Substitutions in a minibinder against a DUF427 protein

The target is a DUF427 domain-containing protein from Oceanospirillales.

Target sequence: MIHNPDGRITLTPHSAPVTVRLGDDIIAETRQAVQLSEKGYPDRQYLPGDALLSGTLQPSGTRTYCPFKGHATYYDFVTGDQVIKDAVWVYEQPTDAMTAISGRMVFDPAHFDETVGEND

Starting minibinder sequence: QPPLDIEHEIDGTDLIVTVNGKEFIFRDVAPGADDAELDIVEREGDEATINVDLSSLPIFNIIVTLDKNGEYSARLIPVPR

Modelled complex:
Amino acid sequence: MIHNPDGRITLTPHSAPVTVRLGDDIIAETRQAVQLSEKGYPDRQYLPGDALLSGTLQPSGTRTYCPFKGHATYYDFVTGDQVIKDAVWVYEQPTDAMTAISGRMVFDPAHFDETVGEND
Amino acid sequence: QPPLDIEHEIDGTDLIVTVNGKEFIFRDVAPGADDAELDIVEREGDEATINVDLSSLPIFNIIVTLDKNGEYSARLIPVPR
């Protein structure tokens, strides 16, 4: 098992506004995201649990493993009569190197539009 | 939990995984990969999670499930970034 070889993952807490939309609806928003940067991949925003503004998360039973981050737990996103399967993942007990993302949500960009604004 | 014997082969761009003699073919998941390394990283109940490294990077998991009839199934999930 290799935890963060050669520093390929950087975690950066920041205060820029992060907004997550499903269509026209803002479903999550925060100024307390942690940005994950990994060599060869787009940056990813890890949002605190209180960022969720609408909809609910239902455990899906899906789990995956990353040797860099640990086990991810997946949630379906439910809003009205819409269910988006495996839409959100969370590392509840990440590896020691990744503790800053513990318990934070990632909204899968295949389903959601996420924007990072400018600090005022 | 029965022992799991996992074998694999890259065939062109395909990853072939054999679980206790049952073959699963994942087409076009390994373009340009020189090698693959598979490790069972979790077993819980009737489910096993296999991490797949392609060219030394974790790219996929394979989730192997044993159903009530004794049949294995497998699905491939990208490692989330």

All structures and changes in binding described here come from computation rather than measurement.

1. In which direction do E42R, N61L, I63V and R81E together shift affinity for the target? Prediction: Downward; affinity likely drops sharply. In the starting binder, strand residue Glu42 and C-terminal Arg81 form salt bridges with the target's Arg63 and Glu38, respectively, and both charges are now reversed. In another binder strand, Asn61 loses the amide that hydrogen-bonds to the target's Tyr65 backbone, while Ile63 was only marginally involved. No reliable bound structure emerges, and no single substitution can be blamed.

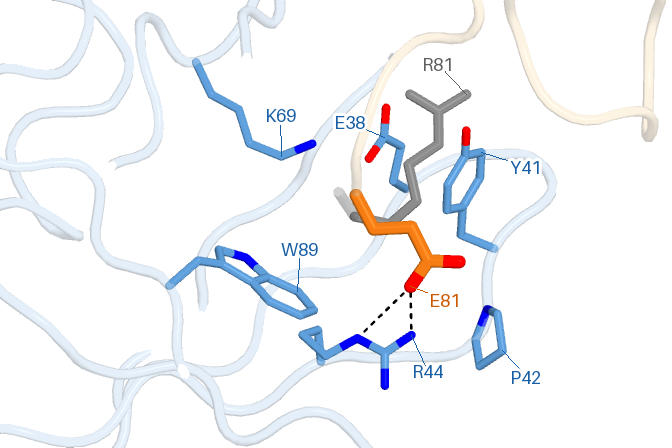
R81E near target Glu38, Arg44 and Lys69, with the old side chain gray, the new one orange and target residues blue. These views use one predicted model apiece and draw its polar contacts as dashes; a bond that most other predictions lack is treated as absent in the text.

2. Does R81Q bring about stronger binding than that of the incumbent, still the starting design? Prediction: Yes, stronger binding results. The binder's Arg81 pairs with target Glu38 but also sits near the positive Lys69. Glutamine gives up the salt bridge, hydrogen-bonds to target Arg44 and the Pro42 backbone, and keeps a backbone bond to Tyr46. A neutral, polar side chain probably suits this mixture of charges better. R81Q is carried forward.

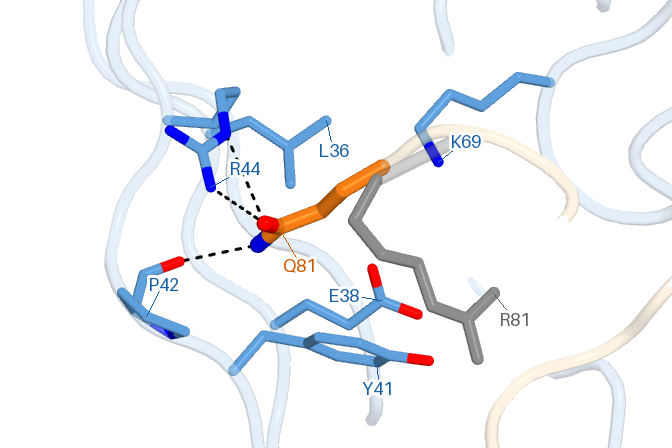
R81Q among target Glu38, Tyr41, Pro42, Arg44 and Lys69.

3. Would L57G help or hurt the interaction with the target? Prediction: Hurt. The binder's Leu57, in a strand, rests against target Tyr41, whereas glycine only grazes Arg8. Other contacts shift, and binder Arg75 loses its hydrogen bond to target Thr62. Removing the side chain may both cost contact and loosen the strand, so leucine stays.

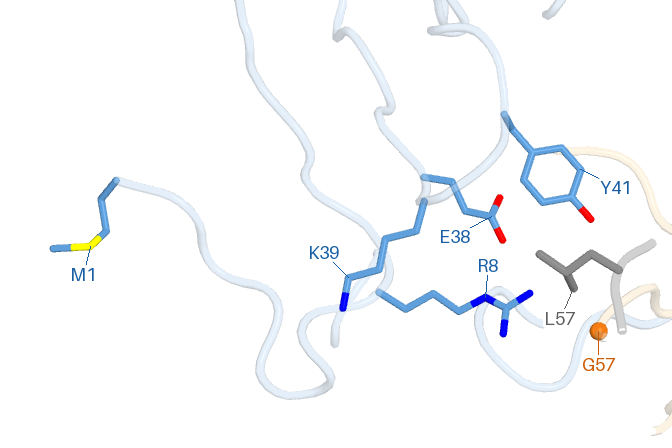
L57G near target Arg8 and Tyr41.

4. Is S55N expected to be affinity-enhancing or affinity-reducing? Prediction: Expected to be enhancing. Neither serine nor asparagine makes lasting target contact from this binder loop. Nearby, binder Pro58 settles against target Pro67 and Phe68, while binder Leu57, Ile59 and Val79 lose contacts. The effect may be indirect, through the loop's shape, but the contacts do not establish that. S55N joins the incumbent.

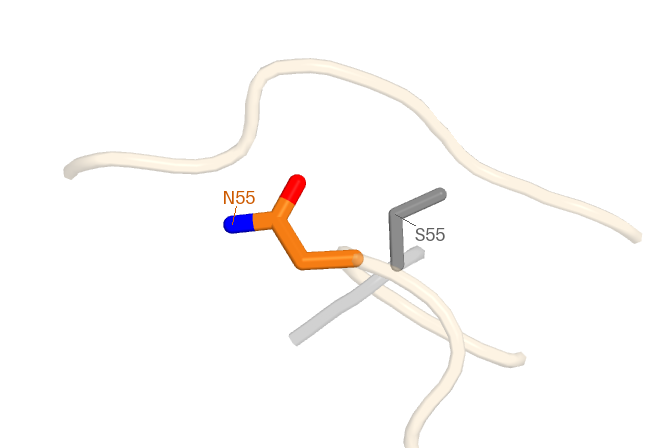
S55N, with no target residue close enough to be drawn.

5. Does Q81Y strengthen or weaken the complex with the target? Prediction: Weakens it. At the binder's terminus, tyrosine keeps glutamine's hydrogen bonds to target Arg44 and Tyr46 and still lies against Tyr41. It loses the bonds to Lys69 and the Pro42 backbone, along with the contact with Leu36. The rigid ring seems a poorer fit to these polar partners than the flexible amide, which is retained.

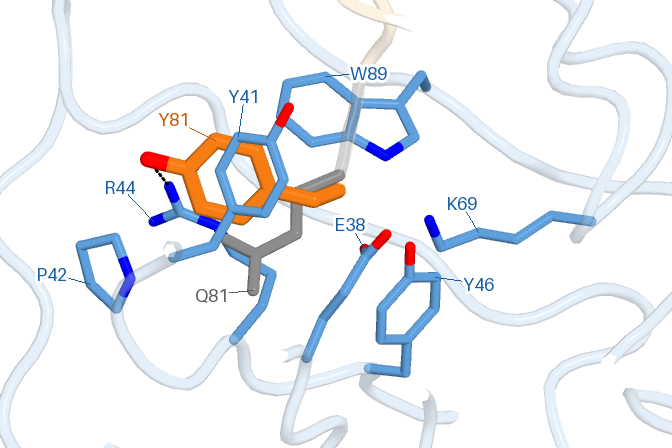
Q81Y beside target Tyr41, Pro42, Arg44 and Tyr46.

6. Is binding better after L57M, N61L, I63V and Q81L, or not? Prediction: Not. It is far worse. The model cannot place this design on the target with confidence. Binder strand positions 57 and 63 had only slight contact, but the leucines replace Asn61 and Gln81, whose amides hydrogen-bond to the target. Losing those bonds is a plausible cause, though this design cannot separate the substitutions.

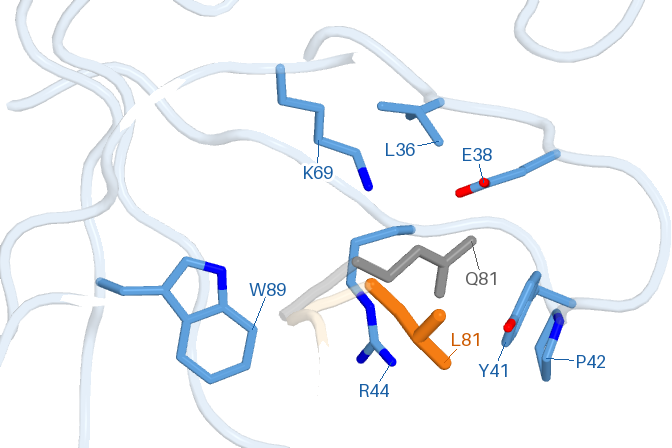
Q81L near target Leu36, Tyr41, Pro42 and Arg44.

7. Which way does N61S shift affinity for the target? Prediction: Downward; affinity likely falls steeply. The binder's Asn61 reaches from its strand to lie against target Thr64 and Tyr65 and hydrogen-bond to the Tyr65 backbone. Serine is also polar, but probably too short to do the same, and no dependable binding arrangement is found. This lone substitution suggests that losing Asn61 could have been enough to undo both N61L designs.

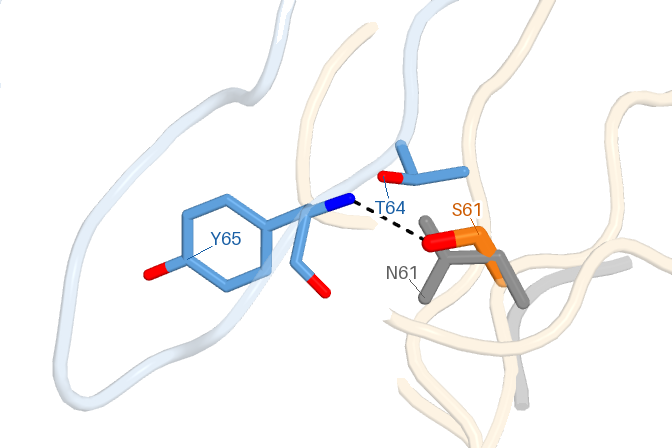
N61S next to target Thr64 and Tyr65.

8. Do E42R, D53E, S56G and L57E bring about stronger binding than that of the incumbent? Prediction: Yes, stronger binding results. Where binder Leu57 only skims target Arg8, Glu57 forms a salt bridge with it. Binder Arg42 gives up glutamate's salt bridge to target Arg63 and hydrogen bond to His71, and lies against Arg63 despite their like charges. Binder strand residue Glu53 just reaches target Pro67, and loop position 56 still makes no steady contact. The new salt bridge is an appealing explanation, but no design isolates it. All four substitutions are carried forward.

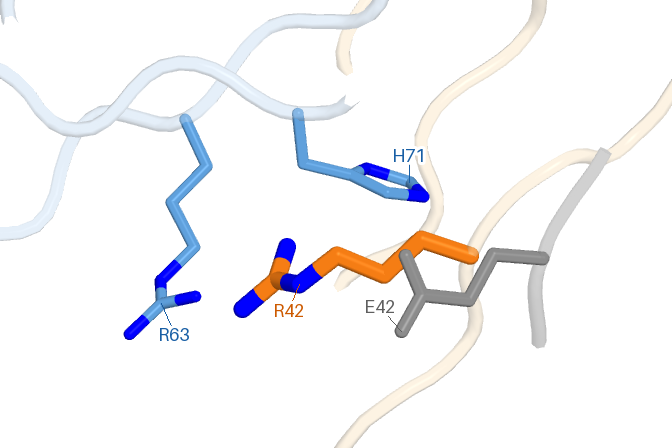
E42R beside target Arg63 and His71.

9. Would N51Q help or hurt the interaction with the target? Prediction: Neither, really. The binder's Asn51, in a strand, leans on target Tyr65. The longer glutamine keeps that contact and reaches Pro67, while binder Glu57 gains a hydrogen bond to target Tyr41. The position appears to accept either amide, but the added contacts bring no clear benefit, and asparagine stays.

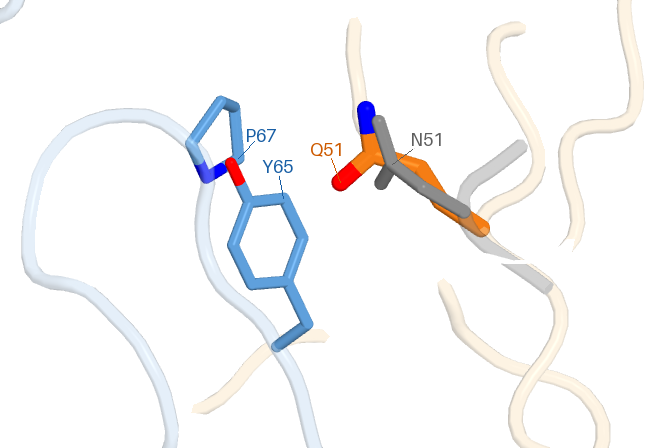
N51Q near target Tyr65 and Pro67.

10. Is V41I expected to enhance or reduce affinity? Prediction: Expected to reduce it. The binder's strand residue Val41 nestles against both Tyr65 and His71 of the target. Isoleucine, one carbon larger, keeps Tyr65 but loses His71, and a hydrogen bond gained between binder Glu57 and target Tyr41 does not compensate. The space seems sized for valine, which is kept.

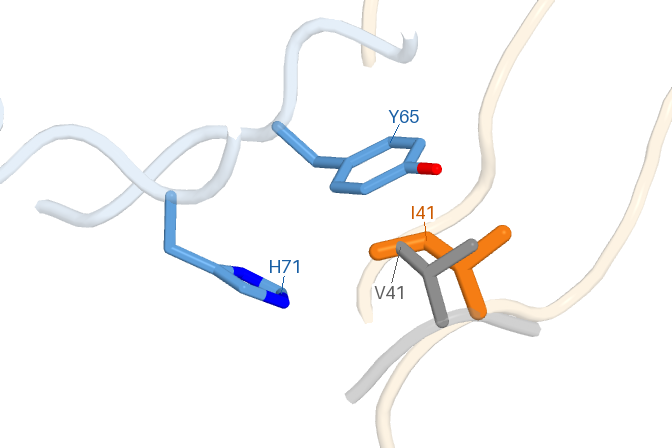
V41I against target Tyr65 and His71.

11. Do R42K, N51H, E53Q and I59L strengthen or weaken the complex? Prediction: They weaken it greatly. All four lie in binder strands. Lys42 keeps a positive charge near target Arg63 but rests on His71 instead. His51 adds target Pro67 to the Tyr65 contact, Gln53 loses a faint touch on Pro67, and Leu59 gains one on Tyr41. These modest shifts do not explain so large a decline, and the incumbent stands.

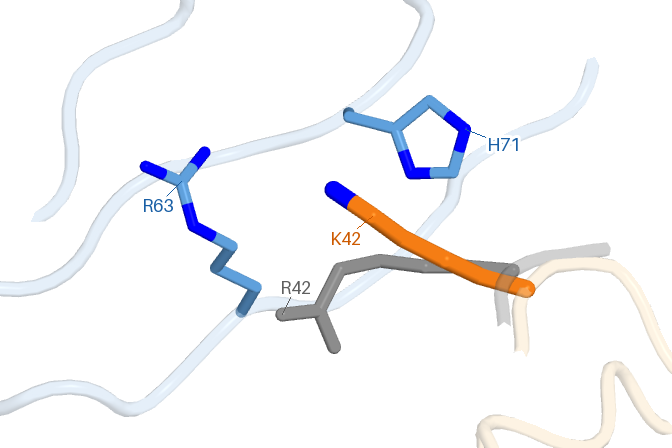
R42K near target Arg63 and His71.

12. Is binding better after V41L, or not? Prediction: Not. It is much worse. Like isoleucine, leucine at this binder strand position keeps target Tyr65 and loses His71. Binder Asn51 also comes away from Tyr65. Leucine branches farther from the backbone than valine and may crowd the site, suggesting that shape matters here as well as hydrophobicity.

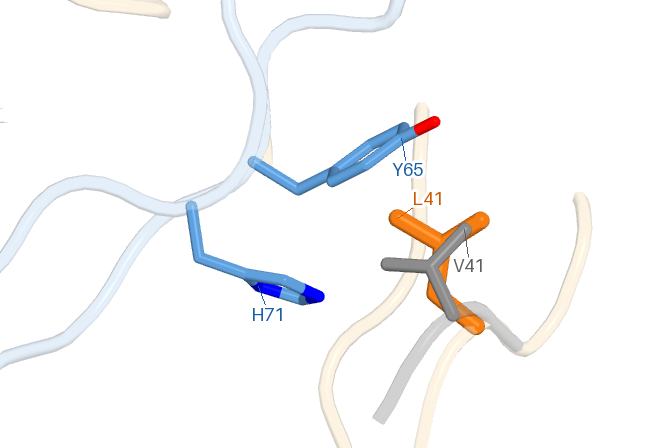
V41L beside target Tyr65 and His71.

13. In which direction do E57Q, V79Q, P80I and Q81S move affinity? Prediction: Downward; affinity likely drops a long way. Neutralizing binder Glu57 removes its salt bridge with target Arg8. In the binder's tail, Gln79 only brushes target Cys66, where valine sat closely. Ile80 keeps target Tyr74 and Trp89 but loses proline's contact with Thr64 and backbone bond to Tyr91. Ser81 preserves the hydrogen bonds but no longer lies along target Arg44. These losses may add up, though their shares are unknown.

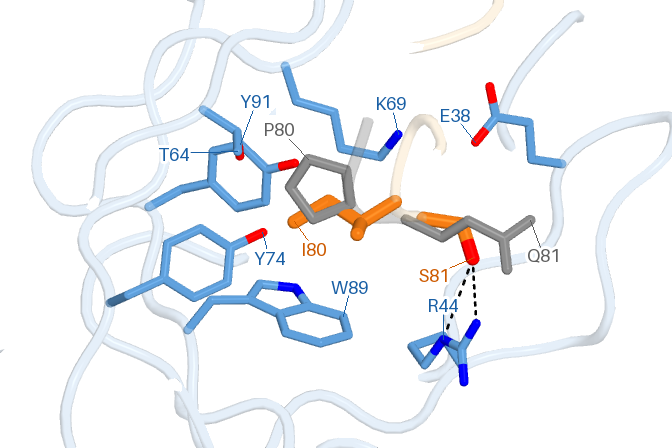
Q81S and P80I with target Arg44, Thr64, Tyr74, Trp89 and Tyr91.

14. Does I77F bring about stronger binding than that of the incumbent? Prediction: No; binding is about the same. Ile77, in a binder strand, sits against target Thr64. Phenylalanine covers Thr62 as well, but binder Arg75 loses its hydrogen bond to that threonine. The gain and loss may cancel, and isoleucine remains.

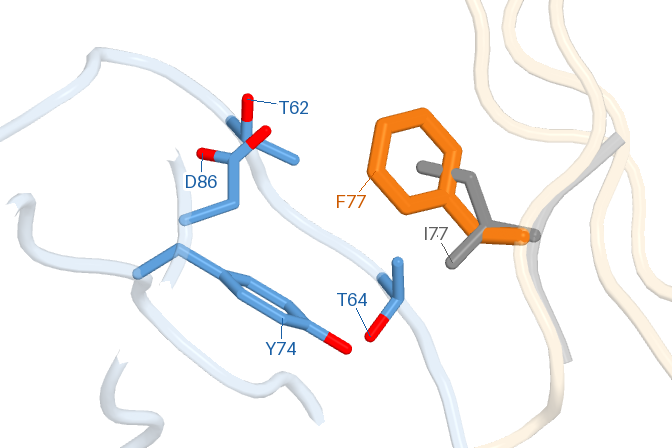
I77F over target Thr62 and Thr64.

15. Would P80R help or hurt the interaction? Prediction: Neither, really. In the binder's tail, arginine keeps proline's contacts with target Tyr74 and Trp89 and the backbone bond to Tyr91. It adds a hydrogen bond to Tyr74 and a salt bridge with Asp108, but leaves Thr64. That loss, with the cost of ordering a flexible side chain, may offset the gains. Proline is retained.

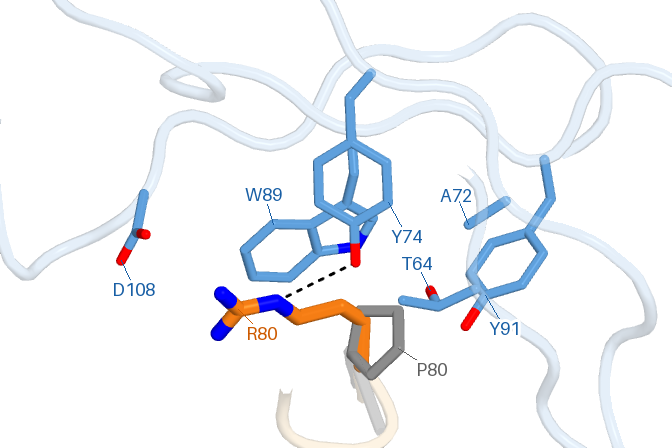
P80R among target Thr64, Tyr74, Trp89, Tyr91 and Asp108.

16. Are V41Y, N51Y, E53F and P58Y expected to be affinity-enhancing or affinity-reducing? Prediction: Expected to be strongly reducing. The original binder strand residues face the target's Tyr65, Pro67, Phe68 and His71. With aromatic rings at all four positions, no trustworthy complex is obtained. Crowding is plausible, given how poorly position 41 takes even slightly larger residues, but the individual effects are unresolved.

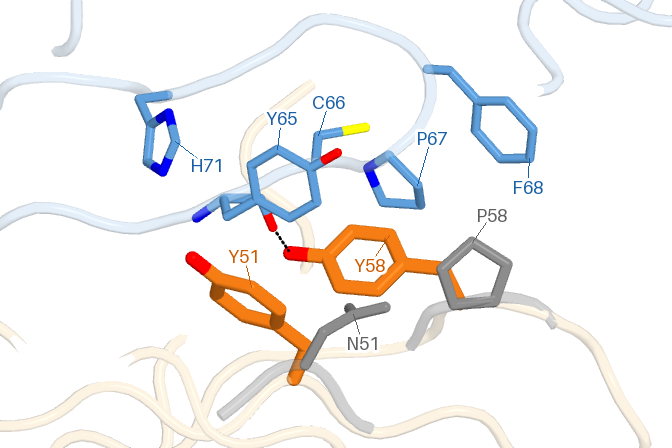
P58Y and N51Y near target Tyr65, Pro67 and Phe68.

17. Does V79D strengthen or weaken the complex with the target? Prediction: Weakens it considerably. Val79 in the binder's tail makes nonpolar contact with target Cys66. Aspartate loses this and hardly reaches Tyr65, although binder Thr49 gains contact with target Thr64 and a hydrogen bond to the Arg63 backbone. A charge without a partner probably suits this spot poorly, so valine stays.

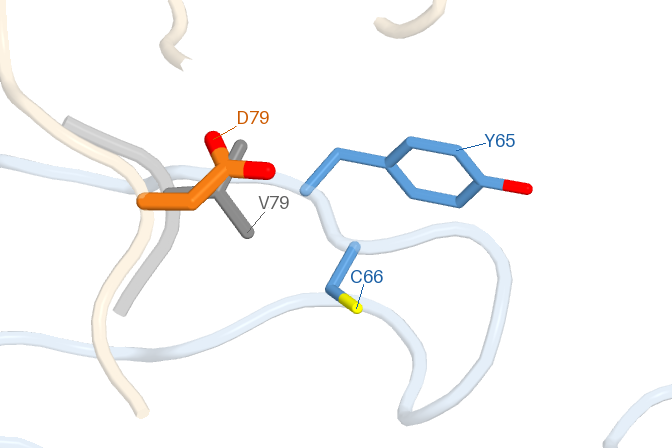
V79D near target Tyr65 and Cys66.

18. Is binding better after T49L, E53Y, P58A and R75M, or not? Prediction: Not. It is far worse. In the binder's strands, Leu49 meets target Thr64 where threonine had only glancing contacts, and Tyr53 remains at the fringe of Pro67. Ala58 keeps target Pro67 but loses Phe68, Met75 cannot replace arginine's hydrogen bond to Thr62, and binder Arg42 leaves target Arg63. The losses presumably outweigh the gain, but none is tested alone.

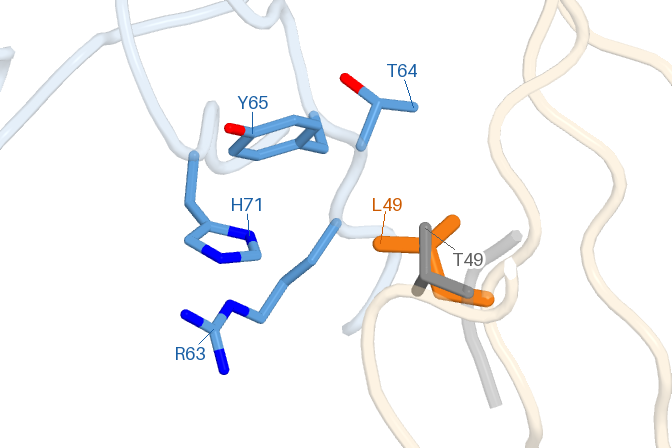
T49L near target Arg63, Thr64 and Tyr65.

The best design overall is design 8, which carries E42R, D53E, S55N, S56G, L57E and R81Q. It is predicted to bind far better than the starting design, with a confidently modelled interface.

Final minibinder sequence: QPPLDIEHEIDGTDLIVTVNGKEFIFRDVAPGADDAELDIVRREGDEATINVELNGEPIFNIIVTLDKNGEYSARLIPVPQ

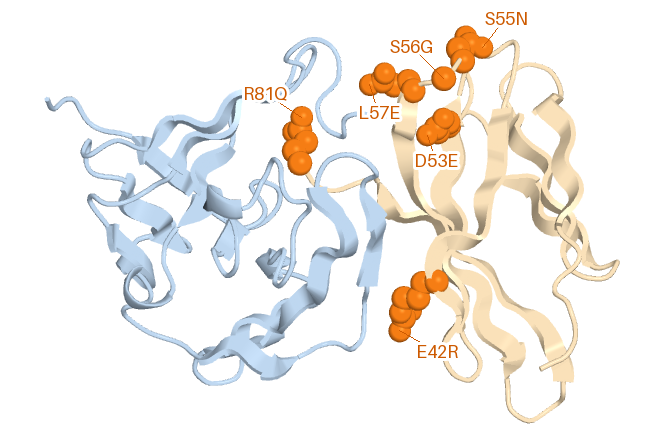
The final complex, with the target pale blue, the binder pale orange and side chains that differ from the start as orange spheres.

For this target, the predictions favor a close fit along its stretch from Thr62 to His71. The clearest needs on the binder are asparagine at 61 to bond to the target's Tyr65 backbone, a compact valine at 41 against Tyr65 and His71, and a nonpolar valine at 79 against Cys66. At binder position 81, neutral glutamine near target Arg44 is preferred to arginine or tyrosine.

Binder Pro58 against target Pro67 and Phe68, Arg75 bonded to Thr62, and Glu57 paired with Arg8 are worth keeping, though the evidence comes from combined substitutions. Asparagine at binder position 55 is favored without any direct contact. There is latitude for either amide at 51, isoleucine or phenylalanine at 77, and proline or arginine at 80.

The predictions argue against enlarging binder residue 41, shortening 61, placing a negative charge at 79 or putting glycine at 57. They also show that extra contacts alone need not raise expected affinity.